Reading the interface of a minibinder for a DUF1902 protein

The target is a DUF1902 domain-containing protein from Kitasatospora, possibly one domain of a longer chain. Its site spans a set of strands, neighboring loops and a helical stretch.

Target sequence: MSAFQPRLPVRITLLRARGEWRHSITPEGGGFICGRLGDLPDDADPDQARRAAEAMLARLGREFHGAELTVSWDGLSGTVTPAQR

Starting minibinder, 93 residues: NNKKGEDDVRASQKMVVTPSEAKGQIKAAKGYIKDTKINLKAAKEQGVKAEAKLAKKFLKKAKKSLKRIKKVRKTGKPAKVPAFAPLSVKKNQ

Here is the predicted structure of the unmutated complex.
Amino acid sequence: MSAFQPRLPVRITLLRARGEWRHSITPEGGGFICGRLGDLPDDADPDQARRAAEAMLARLGREFHGAELTVSWDGLSGTVTPAQR
Amino acid sequence: NNKKGEDDVRASQKMVVTPSEAKGQIKAAKGYIKDTKINLKAAKEQGVKAEAKLAKKFLKKAKKSLKRIKKVRKTGKPAKVPAFAPLSVKKNQ
């Protein structure tokens, strides 16, 4: 089986769901990545959610892209860019 | 262990799916569909129109892919389909 190789994230959107926060990532070239944001209390506020999303993206950048990913937020939507190595 | 704190990161990517991979891919596709439905509902409730449209588009694609992956298992013939995997994989056993 071919190794799964995700494309570089370029956008992220956070969504409040009942009792949790969700993420939606658009990778370079199109696509849709999503799921639950972990490590958040049930009543986490938007700042807590943004910090969790940044931690998740940093892990994804290191694991799959050899890059430090940073986010420029506009509310709950963000533009994801790689920082220098 | 630390499963409760882990992020769920569901993704898809076009790749050839063989009969031996099909059972695992059916499970992954169902997971992707489940998470995408939750995101779609959340986006609709919050009025985030662009996000709802995106989630709806990929939900439709994922349901079609699931049918094709089931056919790979049933017929024994590989097919090129969007495959599904969690990106934080080592703890999902």

Below, target residues are marked as such, and all others belong to the binder. Initially, the binder's two helices meet target Leu15, Arg22 and Phe32, while its strands touch target Met1 and Phe4. All structures and binding effects here come from computation and would need to be checked by experiment. Each mutant is made from, and compared with, the best design so far, called the reference.

The first mutant, Glu6Pro, Ile38Val and Phe58Trp, ranks about level with the starting design, which remains the reference. In the second helix, Trp58 covers target Gly31 and Phe32 as phenylalanine did, and Val38 still meets target Arg22. Pro6 only grazes the target. Although the binder shifts, these similar side chains seem to do the same jobs.

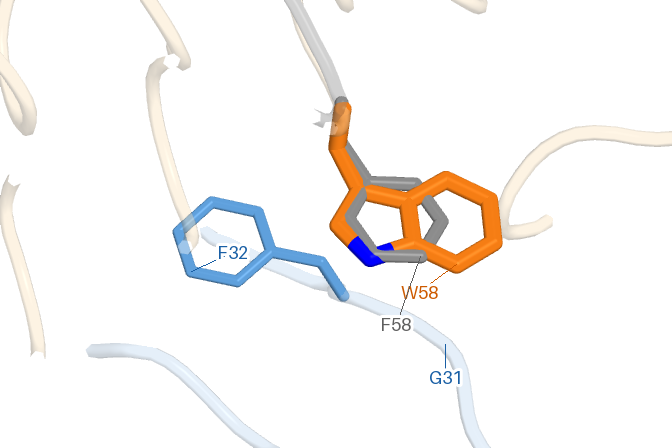
Phe58Trp beside target Gly31 and Phe32, with the old side chain gray, the new one orange and target residues blue. Throughout, dashed lines are the polar contacts of just the one model drawn; a bond that most other predictions lack is treated as absent in the text.

Arg10Asp, Asn39Glu and Ala43Leu together are predicted to impair binding. In the first helix, Asn39 hydrogen-bonds to target Arg22 and the target His23 backbone. Glu39 instead forms a salt bridge with that arginine and bonds to the target Gly35 backbone, while Leu43 reaches target Phe32. The binder moves and Asp35 loses its backbone bond to target Arg22, so the larger residues may displace a good arrangement.

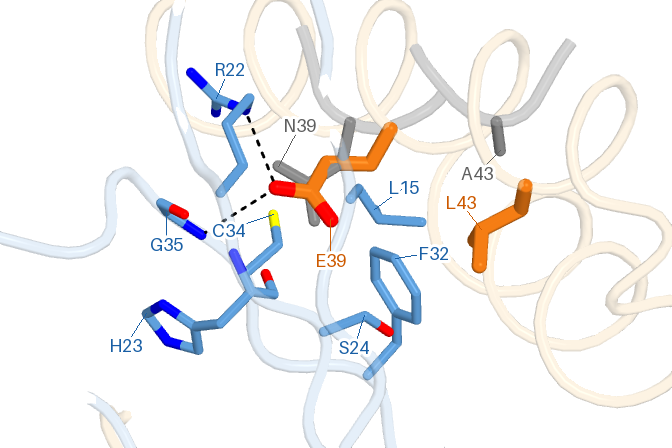
Asn39Glu and Ala43Leu with target Leu15, Arg22, His23, Phe32 and Gly35.

With Glu21Ala, Ala42Ile and Glu51Gln, predicted binding is essentially unchanged. Gln51 preserves the second helix's hydrogen bond to target Ser24 and adds one to target Thr13, suggesting that this position needs no charge. Ile42 reaches more of the target, but Ala21 lets go of target Met1, so gains and losses may cancel.

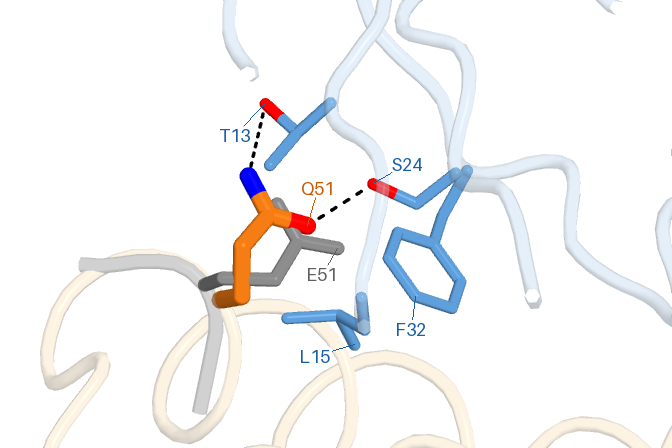
Glu51Gln with target Thr13, Leu15 and Ser24.

The mutant carrying Met15Phe, Glu51Ser and Ala85Gln ranks worse. Ser51 appears too short to reach target Ser24 and only brushes target Thr13. In the strands, Phe15 loses methionine's contact with target Met1, and residue 85 trades target Phe4 for target Ile33. The binder also shifts, and any of these changes could be responsible.

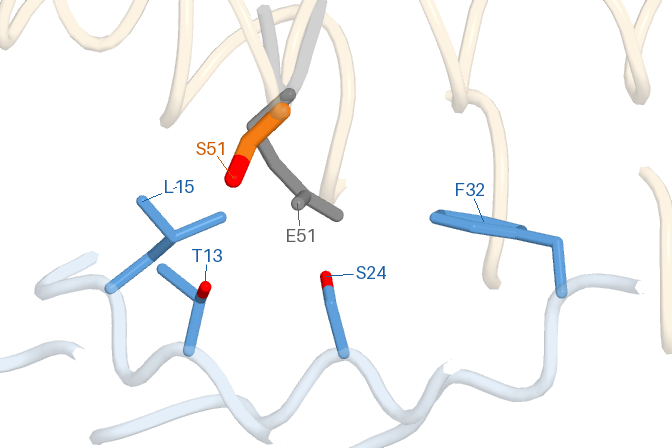
Glu51Ser with target Thr13, Leu15 and Ser24.

Asn2Ser, Phe58His and Pro82Leu are predicted to improve binding, and this mutant becomes the reference. His58 keeps a ring against target Gly31 and Phe32 and adds a hydrogen bond to the glycine's backbone. Residues 2 and 82 make no steady contact before or after. Elsewhere, Asp8 now meets target Arg36 and Val9 meets target Leu60, so the gain could lie in the first strand's placement.

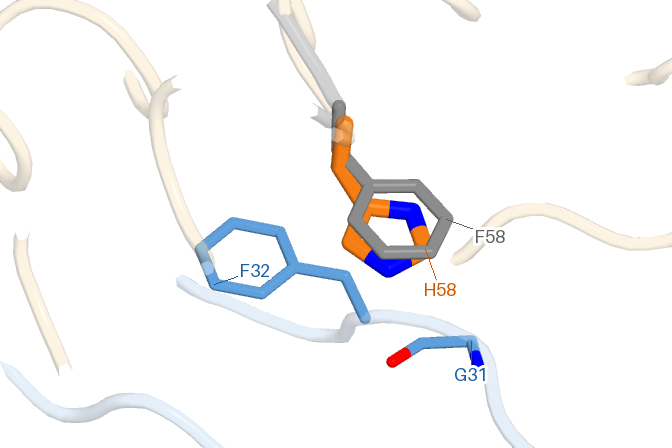
Phe58His with target Gly31 and Phe32.

Adding Lys4Asp, Asp8Ser, Lys44Arg and His58Phe gives a mutant that ranks better, and it takes over as the reference. Ser8 gives up aspartate's salt bridge to target Arg36 but keeps the backbone bonds to target His23 and Arg36. Restoring Phe58 removes the histidine's hydrogen bond. Evidently neither lost interaction is essential. Asp4 only skims target Asp39 and Arg44 has no steady partner, so the contacts leave the gain unexplained.

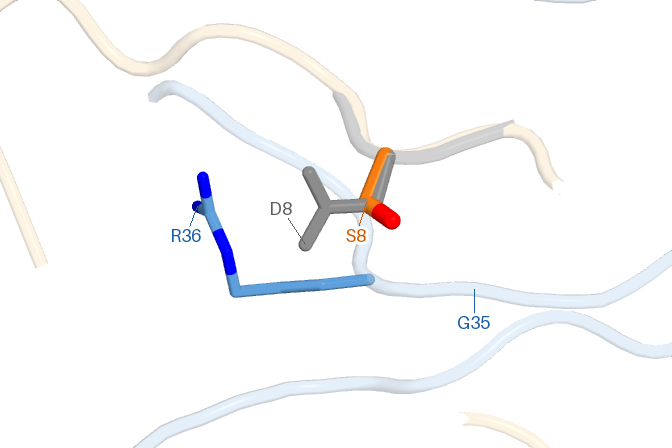
Asp8Ser with target Gly35 and Arg36.

Glu51Pro, Phe58Leu and Ser88Glu are predicted to impair binding greatly. Pro51 cannot make glutamate's hydrogen bonds to target Thr13 and Ser24, and proline, lacking a backbone NH, may strain the helix. Leu58 retains target Phe32 but loses target Gly31, which the flat rings covered. Residue 88 stays peripheral, making the helix mutations the likelier causes.

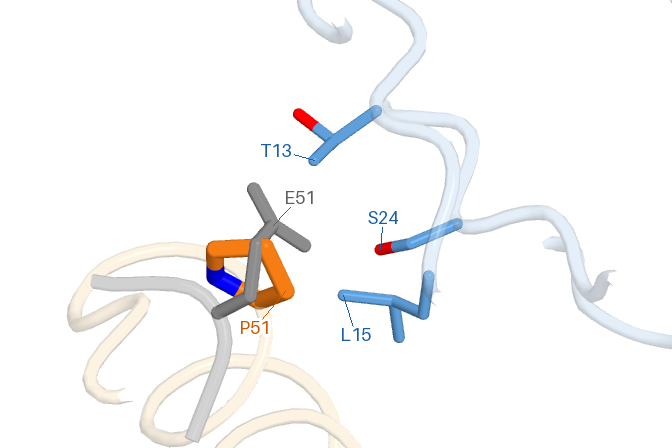
Glu51Pro with target Thr13, Leu15 and Ser24.

Val9Tyr, Arg10Val, Asp35Gln and Ala83Phe yield a mutant that ranks far worse. Val9 sits against target His23, Met56 and Leu60. Tyrosine also reaches target Ile25 and Ile33, but neighboring Ser8 loses its close fit against target Gly35 and Arg36, as though the ring pries the strand away. Gln35 reduces the salt bridge with target Arg22 to a neutral hydrogen bond. Val10 keeps the backbone pairing with target Cys34, and Phe83 remains marginal.

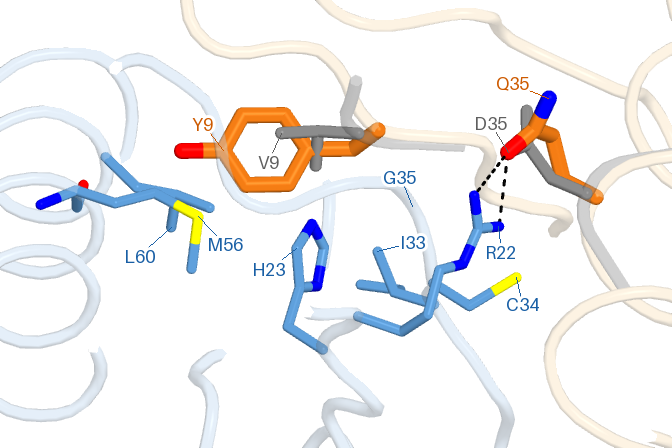
Val9Tyr and Asp35Gln with target Arg22, His23, Ile33, Met56 and Leu60.

For Lys3Glu, Glu6Val and Ser88His, the ranking scarcely moves, and the reference stays. Residue 6 bonds to target Arg36 through its backbone, which valine does as readily as glutamate. Loop residues 3 and 88 lose only glancing contacts. The loss of Gly5's backbone bond to target Asp39 also seems tolerable here.

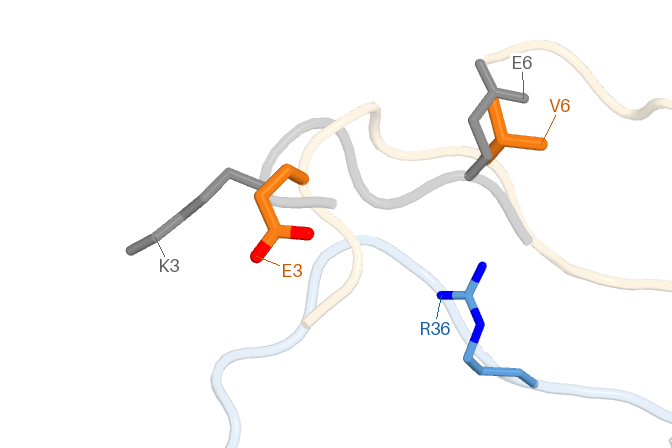
Glu6Val and Lys3Glu, with target Arg36.

Combining Asp4Ile, Val9Tyr and Val89Thr is predicted to impair binding. Tyr9 again reaches target Ile25 and Ile33, now losing target Met56, and Ser8 again sits less snugly despite a new hydrogen bond. That repetition supports crowding as a cause. However, the more polar Thr89 also loses target Arg59, keeping only target Leu60, and may share the blame.

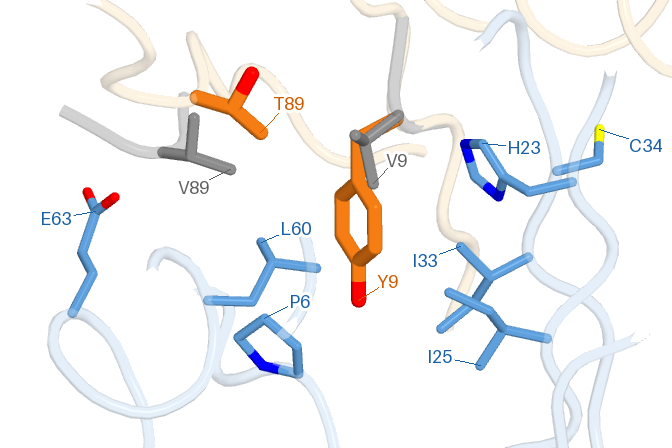
Val9Tyr and Val89Thr with target His23, Ile25, Ile33 and Leu60.

The combination Ala11Arg, Asp35Glu and Thr36Trp ranks much worse. Ala11 fits against target Phe4 and Ile33, whereas arginine trades the former for target Phe64, bringing a charge into hydrophobic surroundings. Glu35 keeps the salt bridge to target Arg22 but loses the backbone bond, and Trp36 extends from target Phe32 to target Cys34. Residues 5, 6 and 8 all lose contacts, perhaps because the added bulk unseats that segment.

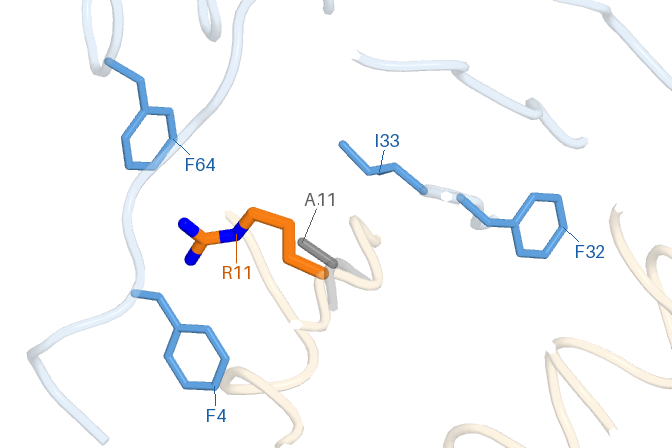
Ala11Arg with target Phe4, Ile33 and Phe64.

Predicted binding is severely impaired by Arg10Lys, Glu21Phe, Gln25Leu and Asp35Gly. Gly35 has no side chain to pair with target Arg22, and glycine tends to destabilize helices. Residues 21 and 25 both release target Met1, and Lys10 loses the backbone pairing with target Cys34. The binder shifts, and with several anchors gone no single cause stands out.

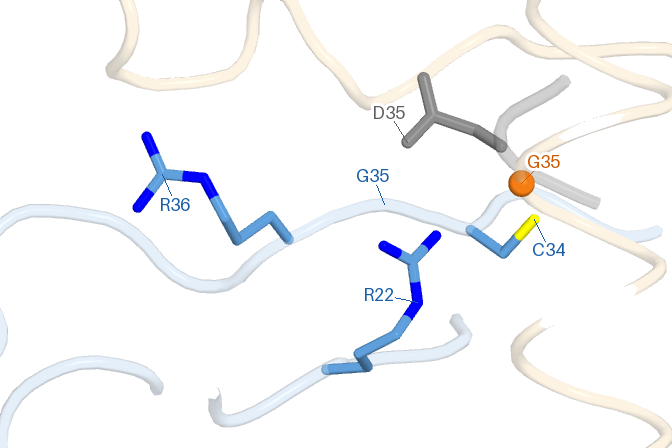
Asp35Gly with target Arg22, Cys34, Gly35 and Arg36.

Glu21Met, Tyr32Gln and Lys90Arg produce a mutant that ranks far worse. Tyr32, in the first helix, both leans against target Phe32 and hydrogen-bonds to its backbone, while glutamine manages only a light touch. Met21 stays against target Met1 without glutamate's hydrogen bond, and Arg90 is peripheral. Since removing Glu21 was tolerated earlier, albeit in the starting design, tyrosine is the stronger suspect.

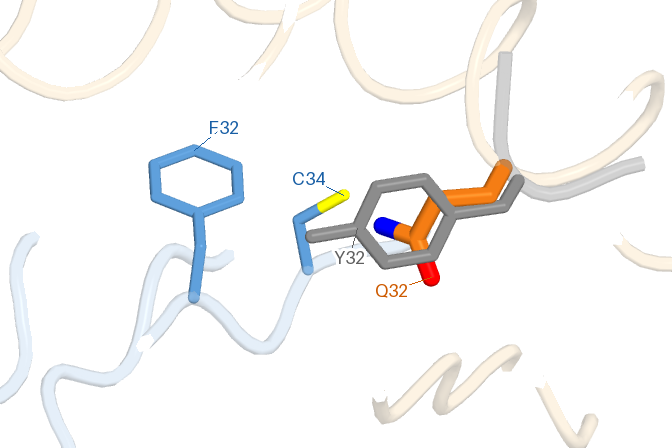
Tyr32Gln with target Phe32 and Cys34.

Ala11Val, Tyr32Phe, Ile38Leu and Lys90Arg are predicted to impair binding. The binder's new phenylalanine keeps the contact with target Phe32 but lacks the hydroxyl that bonded to its backbone. Val11 trades target Phe4 for target Pro6, and nearby Val9 loses target His23 and Met56. Leu38 still meets target Arg22, and Arg90 gains a backbone bond to target Arg59. The milder decline than with Gln32 suggests that the ring has value, though the accompanying mutations differ.

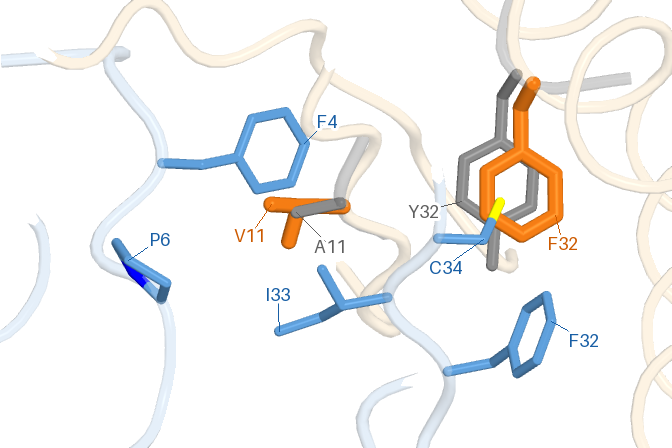
Ala11Val and Tyr32Phe with target Phe4, Pro6, Phe32 and Ile33.

A mutant with Asp7Trp, Glu21Leu, Phe58Asn and Lys90Tyr ranks worse. In the loop before the first strand, Asp7 forms a salt bridge with target Arg59 and a hydrogen bond to the target Gly38 backbone. Tryptophan gives up both, though it covers more surface and bonds to target Asp39. Leu21 loses target Met1 and Asn58 loses target Gly31, so the broader contact apparently cannot offset the combined losses.

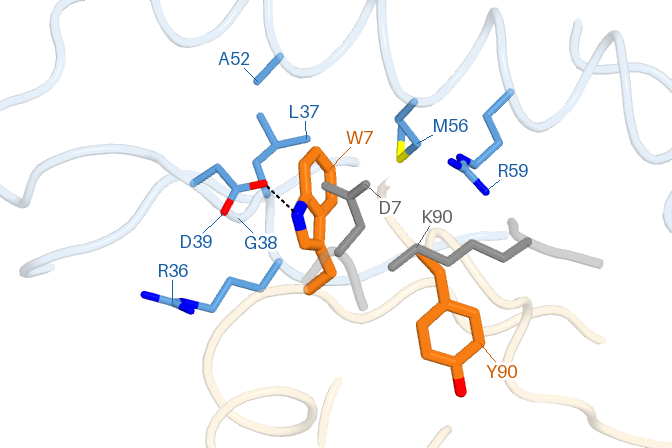
Asp7Trp and Lys90Tyr with target Gly38, Asp39, Met56 and Arg59.

Asp7Met, Val9Phe and Gln46Trp are predicted to impair binding sharply. Met7 retains target Met56 but none of aspartate's polar bonds. Phe9 reaches target Ile25 and Ile33 while Ser8 loosens, just as with tyrosine, pointing to ring size more than the hydroxyl. Trp46 keeps the backbone bond to target Arg16 but loses target Leu15.

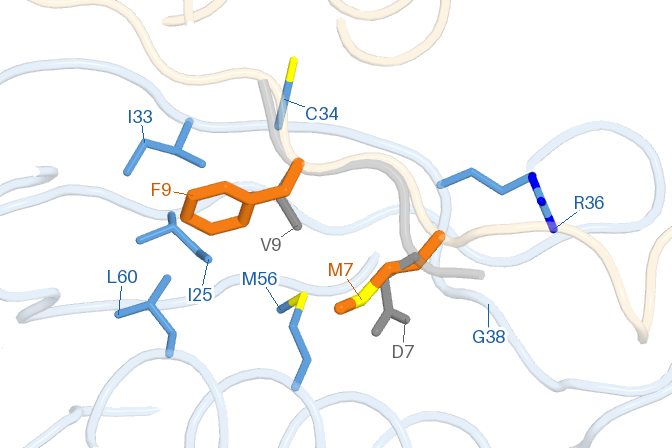
Val9Phe and Asp7Met with target Ile25, Ile33, Gly38, Met56 and Leu60.

The best design overall is the sixth mutant, which carries Asn2Ser, Lys4Asp, Asp8Ser, Lys44Arg and Pro82Leu, with Phe58 restored. It ranks far better than the start, and its interface is predicted with confidence.

Final sequence: NSKDGEDSVRASQKMVVTPSEAKGQIKAAKGYIKDTKINLKAAREQGVKAEAKLAKKFLKKAKKSLKRIKKVRKTGKPAKVLAFAPLSVKKNQ

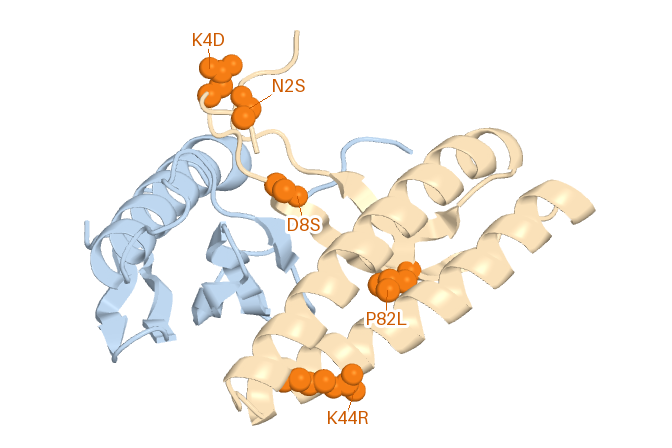
The final complex, with the target pale blue, the binder pale orange and side chains that differ from the start as orange spheres.

Because mutations came in groups, individual preferences remain inferences. The predictions favor a binder whose residues 5 to 10 lie along target residues 34 to 39, held largely by backbone hydrogen bonds. Around this segment they favor Asp7 opposite target Arg59, a small Ser8, compact hydrophobic residues at 9 and 11, and Val89 against target Leu60.

In the helices, they favor Asp35 and Asn39 at target Arg22, and a long polar glutamate or glutamine at 51 for target Thr13 and Ser24. Target Phe32 is best flanked by Tyr32, with both ring and hydroxyl, and an aromatic residue at 58. Positions 3, 6 and 88 appear more forgiving. The predictions argue against rings at 9, bulk or charge at 11, serine or proline at 51, and exchanging well-placed polar bonds for larger hydrophobic side chains.